Side-chain swaps in an antibody Fv against ribosomal protein uL29

The target is large ribosomal subunit protein uL29 from Phycisphaerae: MAKKAKNIRKMSDEDLILEVTDARKRLFDLRSQAVTEKIEDTSQFGKIRKHMARLLTEHSARKRAKAGMTS

The starting Fv, numbered sequentially along its heavy (HC) and light (LC) chains: VH: QVQLVQSGAEVKKPGSSVKVSCKVSGGTFSSAIINWVRQAPGQGLEWMGRIRVISGKTNYAQKFQGRVTITADESTSTAYMELSSLRSEDTAVYYCARFTFFPEDDIWGQGTMVTVSS VL: DIQMTQSPSSLSASVGDRVTITCQASQDIDDFLNWYQHKPGKAPNLLISDADDLLTGVPSRFSGSGSGTHFTFTISSLQPEDIATYYCQHKEVSSPITFGQGTKLEIK

Folding the sequences together gives this model.
């Protein structure tokens, strides 16, 4: 909901990057578990993929805002 | 399922240090954010700090800055909280918790009683 | 540093009563406020996230409201198993976590 987007906009730049890193690692680990341990909880994949997409959208928006300030 | 299992109860003298362990099992350690929260007898819950395992980045509550050190060992999937210069008011149950962006995924350890007495 | 002040510090109520606990933040925290239940000998248990989002599996008699600096936690009809200490918590990714001092709830 709008609360997740608001929460992400409140993150520091450093924490935003760290959240992306954590989300990527979490997705990698879930894929590894699904292959080796036959885990079938697909709801976690979708939830984390959507979260990572929101984080990357915010990161890109900040990158564009910073480029605009220097041009 | 993810579980956080903490080390056993400890009795310490004033001026010494304590190091509590928090082993993460049934899930991934490297993407974890491990927080430490304590509760002294008759007192409320008190956040001490956290570590992002993947980066090693720590944040500490101002009250504990300089006395608390939080670390992680990926090879054993274990986080540690060390509190130095112990005083009697540090007597408390110490919890580790894995908090994520998703509150439904938060998991707590069972707690570790640390008693500081002369 | 953000301080969280709960009211009351303790309260005693009968089964079936409506119970209300409040939490005041020292500055505007939007809706980044959680409510925990803590029973002796157990780990804290998250009931409500982000002011008003009831976690799955939490009974519907629990609710929360508020934003900014003033927040309310309500049990619509108190049950015997609700004996606990309740905490508000400010939590944002880039900020230190802080708890209120707690509200001890007892049954008459």
């Amino acid at each position: 909901m709008a609360k997740k987007a608001k929460n992400i906009r409140k993150m520091s730049d450093e924490d935003l990057i760290l959240e992306v890193t954590d989300a990527r690692k979490r997705l990698f680990d879930l894929r590894s578990q699904a292959v080796t341990e036959k885990i079938e909880d697909t709801s976690q994949f979708g939830k984390i993929r959507k979260h990572m997409a929101r984080l990357l959208t915010e990161h890109s928006a900040r990158k564009r805002a910073k480029a605009g300030m220097t041009s | 399922q993810v579980q956080l299992v903490q080390s056993g109860a400890e009795v310490k003298k004033p001026g010494s240090s304590v190091k509590v362990s928090c082993k993460v099992s049934g899930g991934t350690f490297s993407s974890a954010i491990i927080n430490w929260v304590r509760q002294a007898p008759g007192q409320g819950l008190e956040w001490m700090g956290r570590i992002r395992v993947i980066s090693g980045k720590t944040n500490y509550a101002q009250k504990f800055q300089g006395r608390v050190t939080i670390t992680a060992d990926e090879s054993t999937s274990t986080a540690y909280m060390e509190l130095s210069s112990l005083r009697s008011e540090d007597t408390a149950v110490y919890y580790c918790a894995r908090f994520t962006f998703f509150p439904e995924d938060d998991i707590w350890g069972q707690g570790t009683m640390v008693t500081v007495s002369s | 540093d953000i301080q969280m002040t709960q009211s009351p510090s303790s309260l005693s109520a009968s089964v079936g009563d409506r119970v209300t606990i409040t939490c005041q933040a020292s500055q505007d925290i939007d809706d980044f406020l959680n409510w925990y239940q803590h029973k002796p000998g157990k780990a804290p248990n998250l009931l409500i996230s982000d002011a008003d989002d009831l976690l799955t599996g939490v009974p519907s008699r629990f609710s929360g409201s508020g934003s900014g600096t003033h927040f309310t936690f309500t049990i619509s009809s108190l049950q015997p198993e609700d004996i606990a200490t309740y905490y508000c918590q400010h939590k944002e990714v880039s900020s230190p976590i802080t708890f209120g001092q707690g509200t001890k709830l007892e049954i008459k």

All structures and outcomes here are computed predictions, not assay results.

Relative to the starting parent, HC F102Q with HC D105E is predicted to bind far worse. HC Phe102 lies against target Lys4, Lys47 and His51, whereas glutamine reaches only Lys47. HC Glu105 keeps the aspartate's salt bridge to target Arg26 and touches Gln44, but loses the bridge to Lys47. Either loss could be responsible.

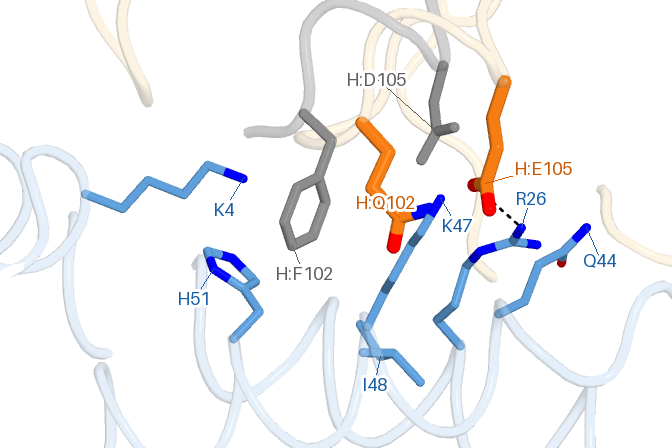
HC F102Q and HC D105E near target Lys4, Arg26, Lys47 and His51, with old side chains gray, new ones orange and target residues blue. Each close-up shows one of several predicted models, with close polar atoms joined by dashes; some don't hold up in repeat predictions, and the text doesn't count them.

HC F102L with LC K91N is expected to make a much looser binder than the parent. The leucine meets target Lys47 and Ile48 but gives up Lys4 and His51, and the pose shifts. Neither residue at LC 91 steadily touches the target, though an indirect effect remains possible.

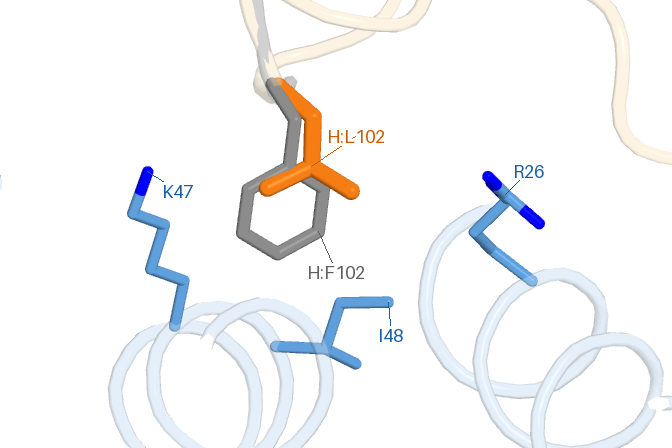
HC F102L near target Lys47 and Ile48, with the old binder laid onto the new pose.

With LC D31E, the binder is modelled as tighter than the parent. The glutamate in CDR-L1 keeps the salt bridge to target Lys6 and also rests against Lys3, while LC Glu92 gains a bridge to target Lys10. The extra methylene plausibly gives the acid a better reach among these lysines. This variant becomes the parent.

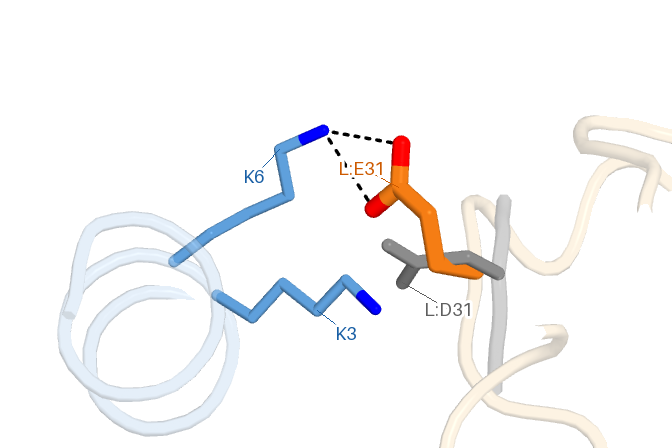
LC D31E beside target Lys3 and Lys6.

The complex bearing HC S31G and LC F32S is computed to be about as tight as the parent's. HC 31 trades contact with target Lys25 and Arg26 for a backbone hydrogen bond to Arg26. LC 32 trades ring contacts with target Lys6, Asn7 and Lys10 for a hydrogen bond to Asn7. The polar contacts may offset the lost surface, but neither swap is kept.

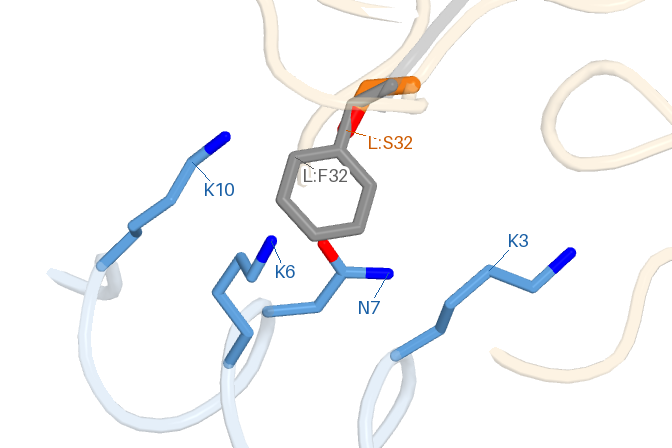
LC F32S near target Lys6, Asn7 and Lys10.

HC F101I is predicted to make the Fv bind far worse. In CDR-H3, HC Phe101 nestles among target Lys4, Asn7, Ile8, Met11 and His51, and isoleucine retains only His51. Hydrophobicity alone seems insufficient, probably because a short, branched chain cannot span what the flat ring covers.

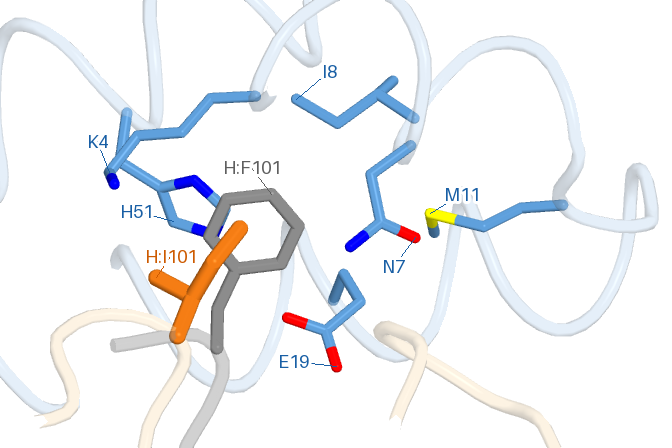
HC F101I among target Lys4, Asn7, Ile8, Met11 and His51.

Relative to the parent, HC F101L with LC E31D is expected to bind far worse. The variant has no reliable predicted placement, so its contacts cannot be read. It removes the same ring and also undoes the helpful glutamate, so both swaps may contribute.

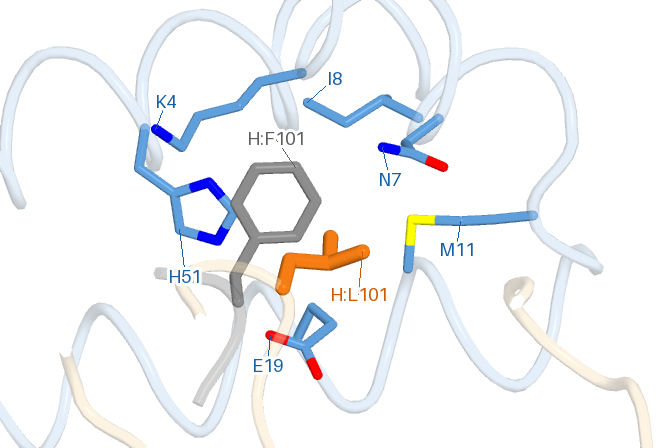
HC F101L with target Lys4, Asn7, Ile8, Met11 and His51.

LC E31D with LC D52T is predicted to give a looser binder than the parent. LC Asp31 bridges target Lys3 and Lys6, but LC Asp30 and LC Glu92 lose close contact with target Lys10. In CDR-L2, LC Thr52 replaces a salt bridge to target Lys3 with a hydrogen bond. The drop fits the earlier preference for glutamate, although the threonine's share is unknown.

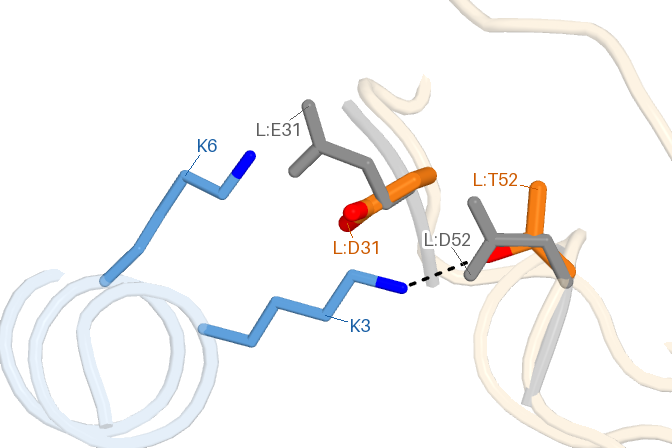
LC E31D and LC D52T beside target Lys3 and Lys6.

For HC R50Y with HC F102D, predicted binding is on par with the parent, which stays. HC 50 only grazes target Asp15 with either side chain. HC Asp102 exchanges the ring's contacts for a salt bridge to target Lys47, and HC Phe101 picks up target Lys47 and Ile48. Charge pairing may therefore stand in for the ring at HC 102.

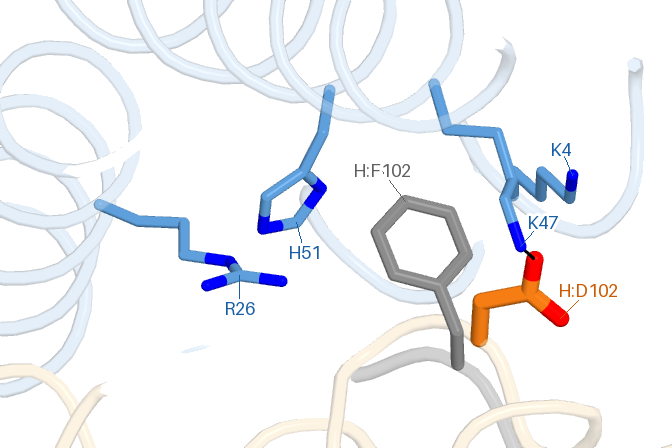
HC F102D near target Lys4, Lys47 and His51.

The complex bearing HC T28S and HC I54L is modelled as tighter than the parent's. HC Ser28 in CDR-H1 keeps the hydrogen bond to target Asp29 and adds contact with Arg26, while the HC Gly27 backbone gains a hydrogen bond to target Gln33. HC Leu54 in CDR-H2 stays against target Lys25 but leaves Thr21. Losing the threonine methyl may let CDR-H1 settle closer, though the credit cannot be divided. Both swaps go into the parent.

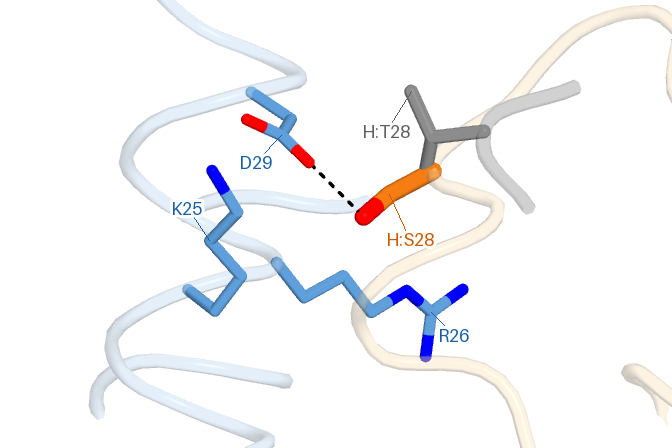
HC T28S near target Lys25, Arg26 and Asp29.

HC S28Q with HC D105Q is predicted to leave binding about the same, and the parent is retained. HC Gln28 leaves target Asp29, hydrogen bonds to Arg26 and touches Leu30. HC Gln105 replaces salt bridges to target Arg26 and Lys47 with a hydrogen bond to Arg26. Two amides engaging that arginine may compensate for the missing charge.

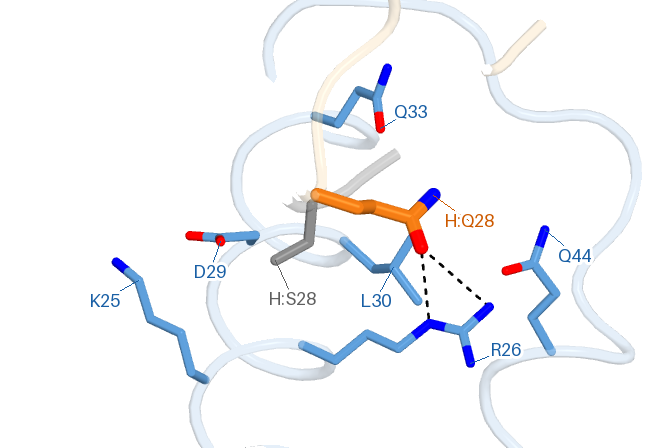
HC S28Q near target Arg26, Asp29 and Leu30.

Relative to the parent, HC F102M with HC D105F is predicted to bind worse. The methionine keeps target Lys47 but loses His51. HC Phe105 lies against target Asp41, Gln44 and Lys47, with both salt bridges gone. Nonpolar contact looks like a poor trade in this basic patch, though either swap could cause the drop.

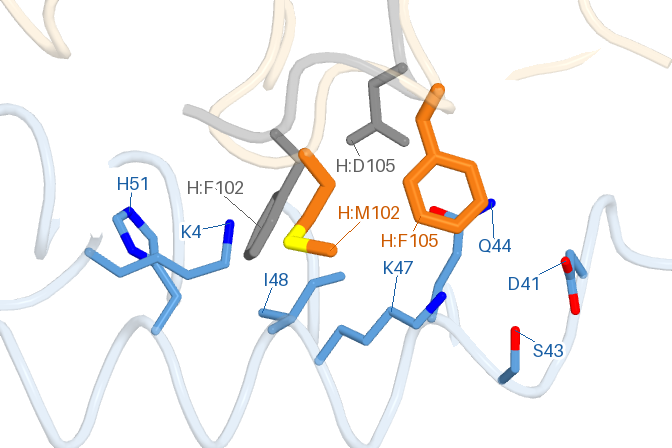
HC F102M and HC D105F near target Asp41, Gln44, Lys47 and His51.

LC E92D is expected to make the binder neither tighter nor looser, so it is not adopted. The shorter acid in CDR-L3 still touches target Lys10 but no longer forms a salt bridge. That bridge seems dispensable, perhaps because LC Asp30 also pairs with this lysine in the parent.

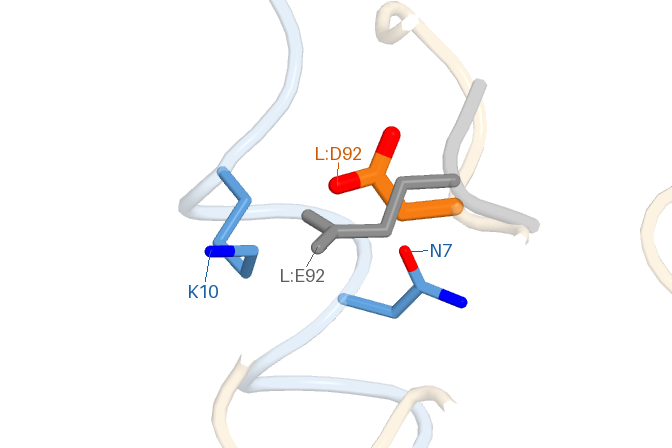
LC E92D near target Asn7 and Lys10.

With LC S94L, the binder is modelled as looser than the parent. LC Ser94 hydrogen bonds to target Asp15 and to both the backbone and side chain of Ser12. Leucine merely leans on Asp15, and HC Arg52 loses its bridge to that target residue. The hydroxyl appears to suit this polar meeting of loop and helix.

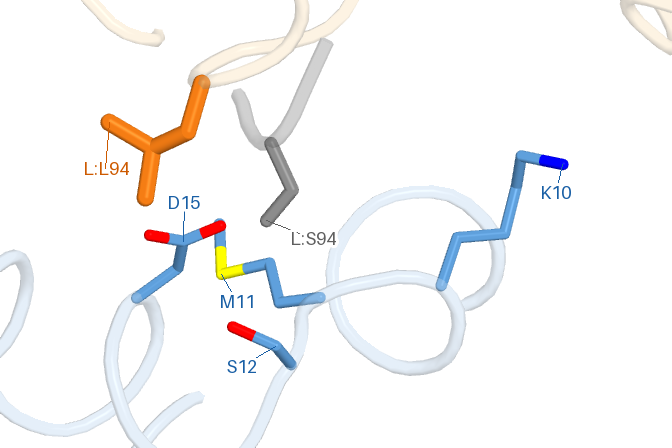
LC S94L near target Ser12 and Asp15.

The complex bearing HC S31R is computed to be looser than the parent's. The arginine keeps the serine's contacts with target Asp22, Lys25 and Arg26 and adds a salt bridge to Asp22, but brings its positive charge close to Arg26. HC Ser28 also loses its hydrogen bond to target Asp29. Repulsion and crowding plausibly outweigh the new bridge.

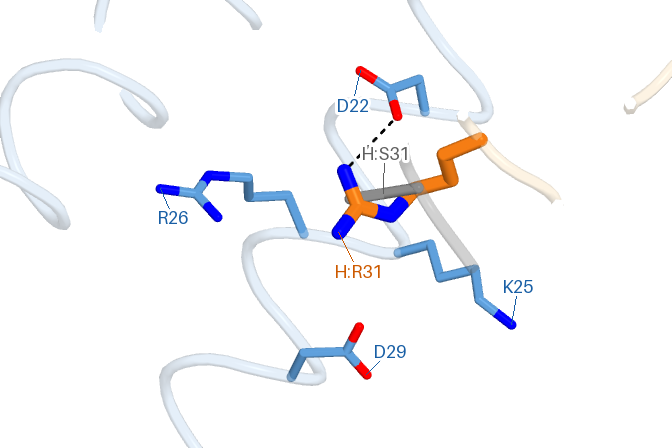
HC S31R near target Asp22, Lys25, Arg26 and Asp29.

LC S94V is predicted to make the Fv bind worse. Valine touches target Met11 and Asp15 but cannot make the serine's hydrogen bonds. Since a smaller hydrophobe falls short as leucine does, the missing hydroxyl is a likelier explanation than bulk alone.

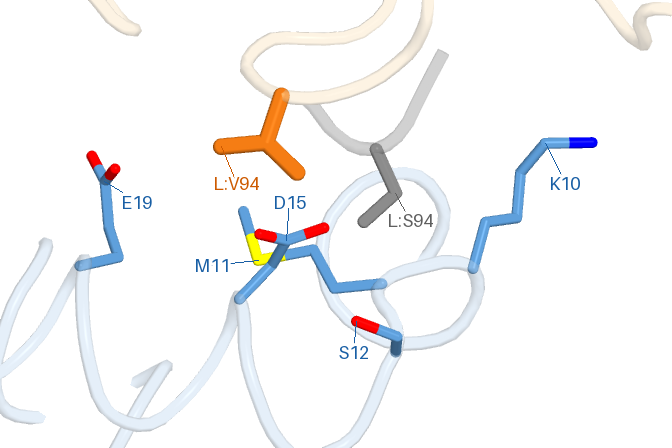
LC S94V near target Met11, Ser12 and Asp15.

Relative to the parent, HC D105S is expected to bind worse. Serine makes no lasting target contact, so the bridges to target Arg26 and Lys47 vanish. Alongside the glutamine variant, this suggests the position needs enough polar reach to engage the patch, though perhaps not a full charge.

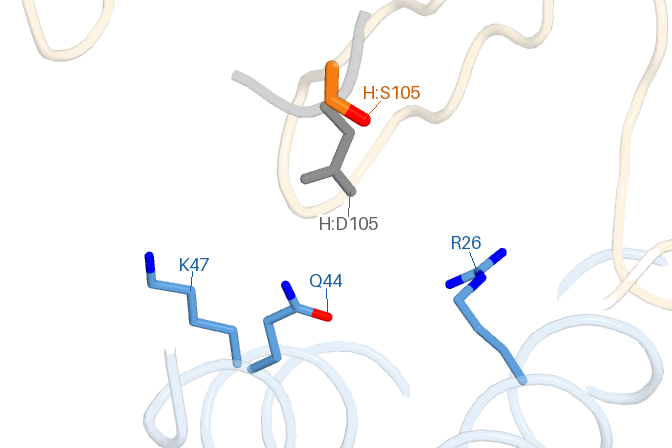
HC D105S near target Arg26, Gln44 and Lys47.

HC S28D with LC D52T is predicted to leave the binder about as tight as the parent, which is kept. HC Asp28 leaves target Asp29 and forms a salt bridge to Arg26, while HC Asp105 loses its own bridge to that arginine. LC Thr52 again hydrogen bonds to target Lys3 in place of a salt bridge. Both swaps may be tolerated, or their effects may cancel.

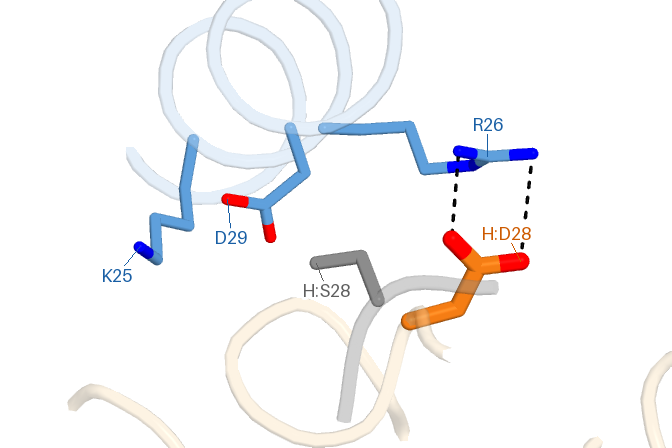
HC S28D near target Arg26 and Asp29.

For HC S28G with HC R52Y, the binder is modelled as far looser than the parent. The glycine has no persistent contact with target Arg26 or Asp29. HC Arg52 in CDR-H2 bridges target Asp15, Glu19 and Asp22, whereas tyrosine only meets Leu18. Leaving that acidic cluster without the arginine is a plausible main cost, but the glycine may contribute.

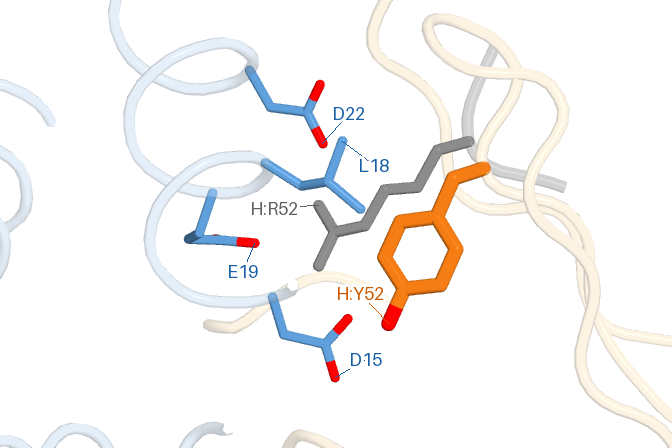
HC R52Y near target Asp15, Leu18, Glu19 and Asp22.

The best design overall carries LC D31E, HC T28S and HC I54L, and is predicted to bind far better than the start, with a confidently modelled interface: VH: QVQLVQSGAEVKKPGSSVKVSCKVSGGSFSSAIINWVRQAPGQGLEWMGRIRVLSGKTNYAQKFQGRVTITADESTSTAYMELSSLRSEDTAVYYCARFTFFPEDDIWGQGTMVTVSS VL: DIQMTQSPSSLSASVGDRVTITCQASQDIDEFLNWYQHKPGKAPNLLISDADDLLTGVPSRFSGSGSGTHFTFTISSLQPEDIATYYCQHKEVSSPITFGQGTKLEIK

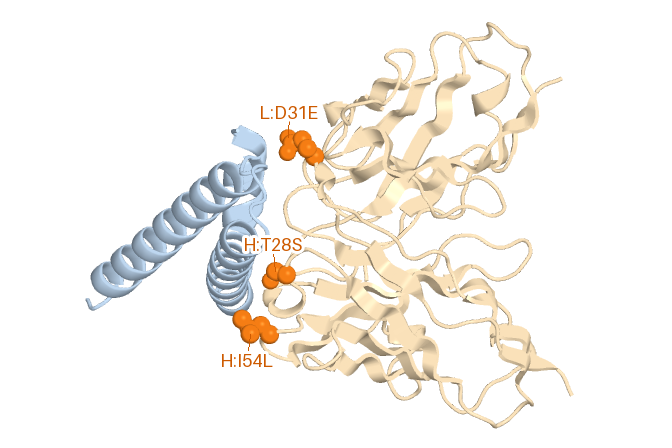
The whole final complex, with the target pale blue, the binder pale orange and side chains that differ from the start as orange spheres.

For this target, the predictions favor an aromatic anchor surrounded by matched charges. Keep phenylalanine at HC 101 against target Ile8, Met11 and His51, and the serine hydroxyl at LC 94 for target Ser12 and Asp15. Acids suit the target's N-terminal lysines, with glutamate preferred over aspartate at LC 31. Arginine at HC 52 matches the target's Asp15, Glu19 and Asp22, though it is never swapped alone.

Around target Arg26 and Lys47, the predictions favor aspartate at HC 105 and phenylalanine at HC 102, with glutamine and aspartate, respectively, holding level in paired swaps. HC Ser28 and HC Leu54 help as a pair, and HC 28 also appears to accept other polar side chains. Avoid aliphatic replacements at HC 101 or LC 94, serine at HC 105, and arginine at HC 31, where it sits beside the target's own Arg26.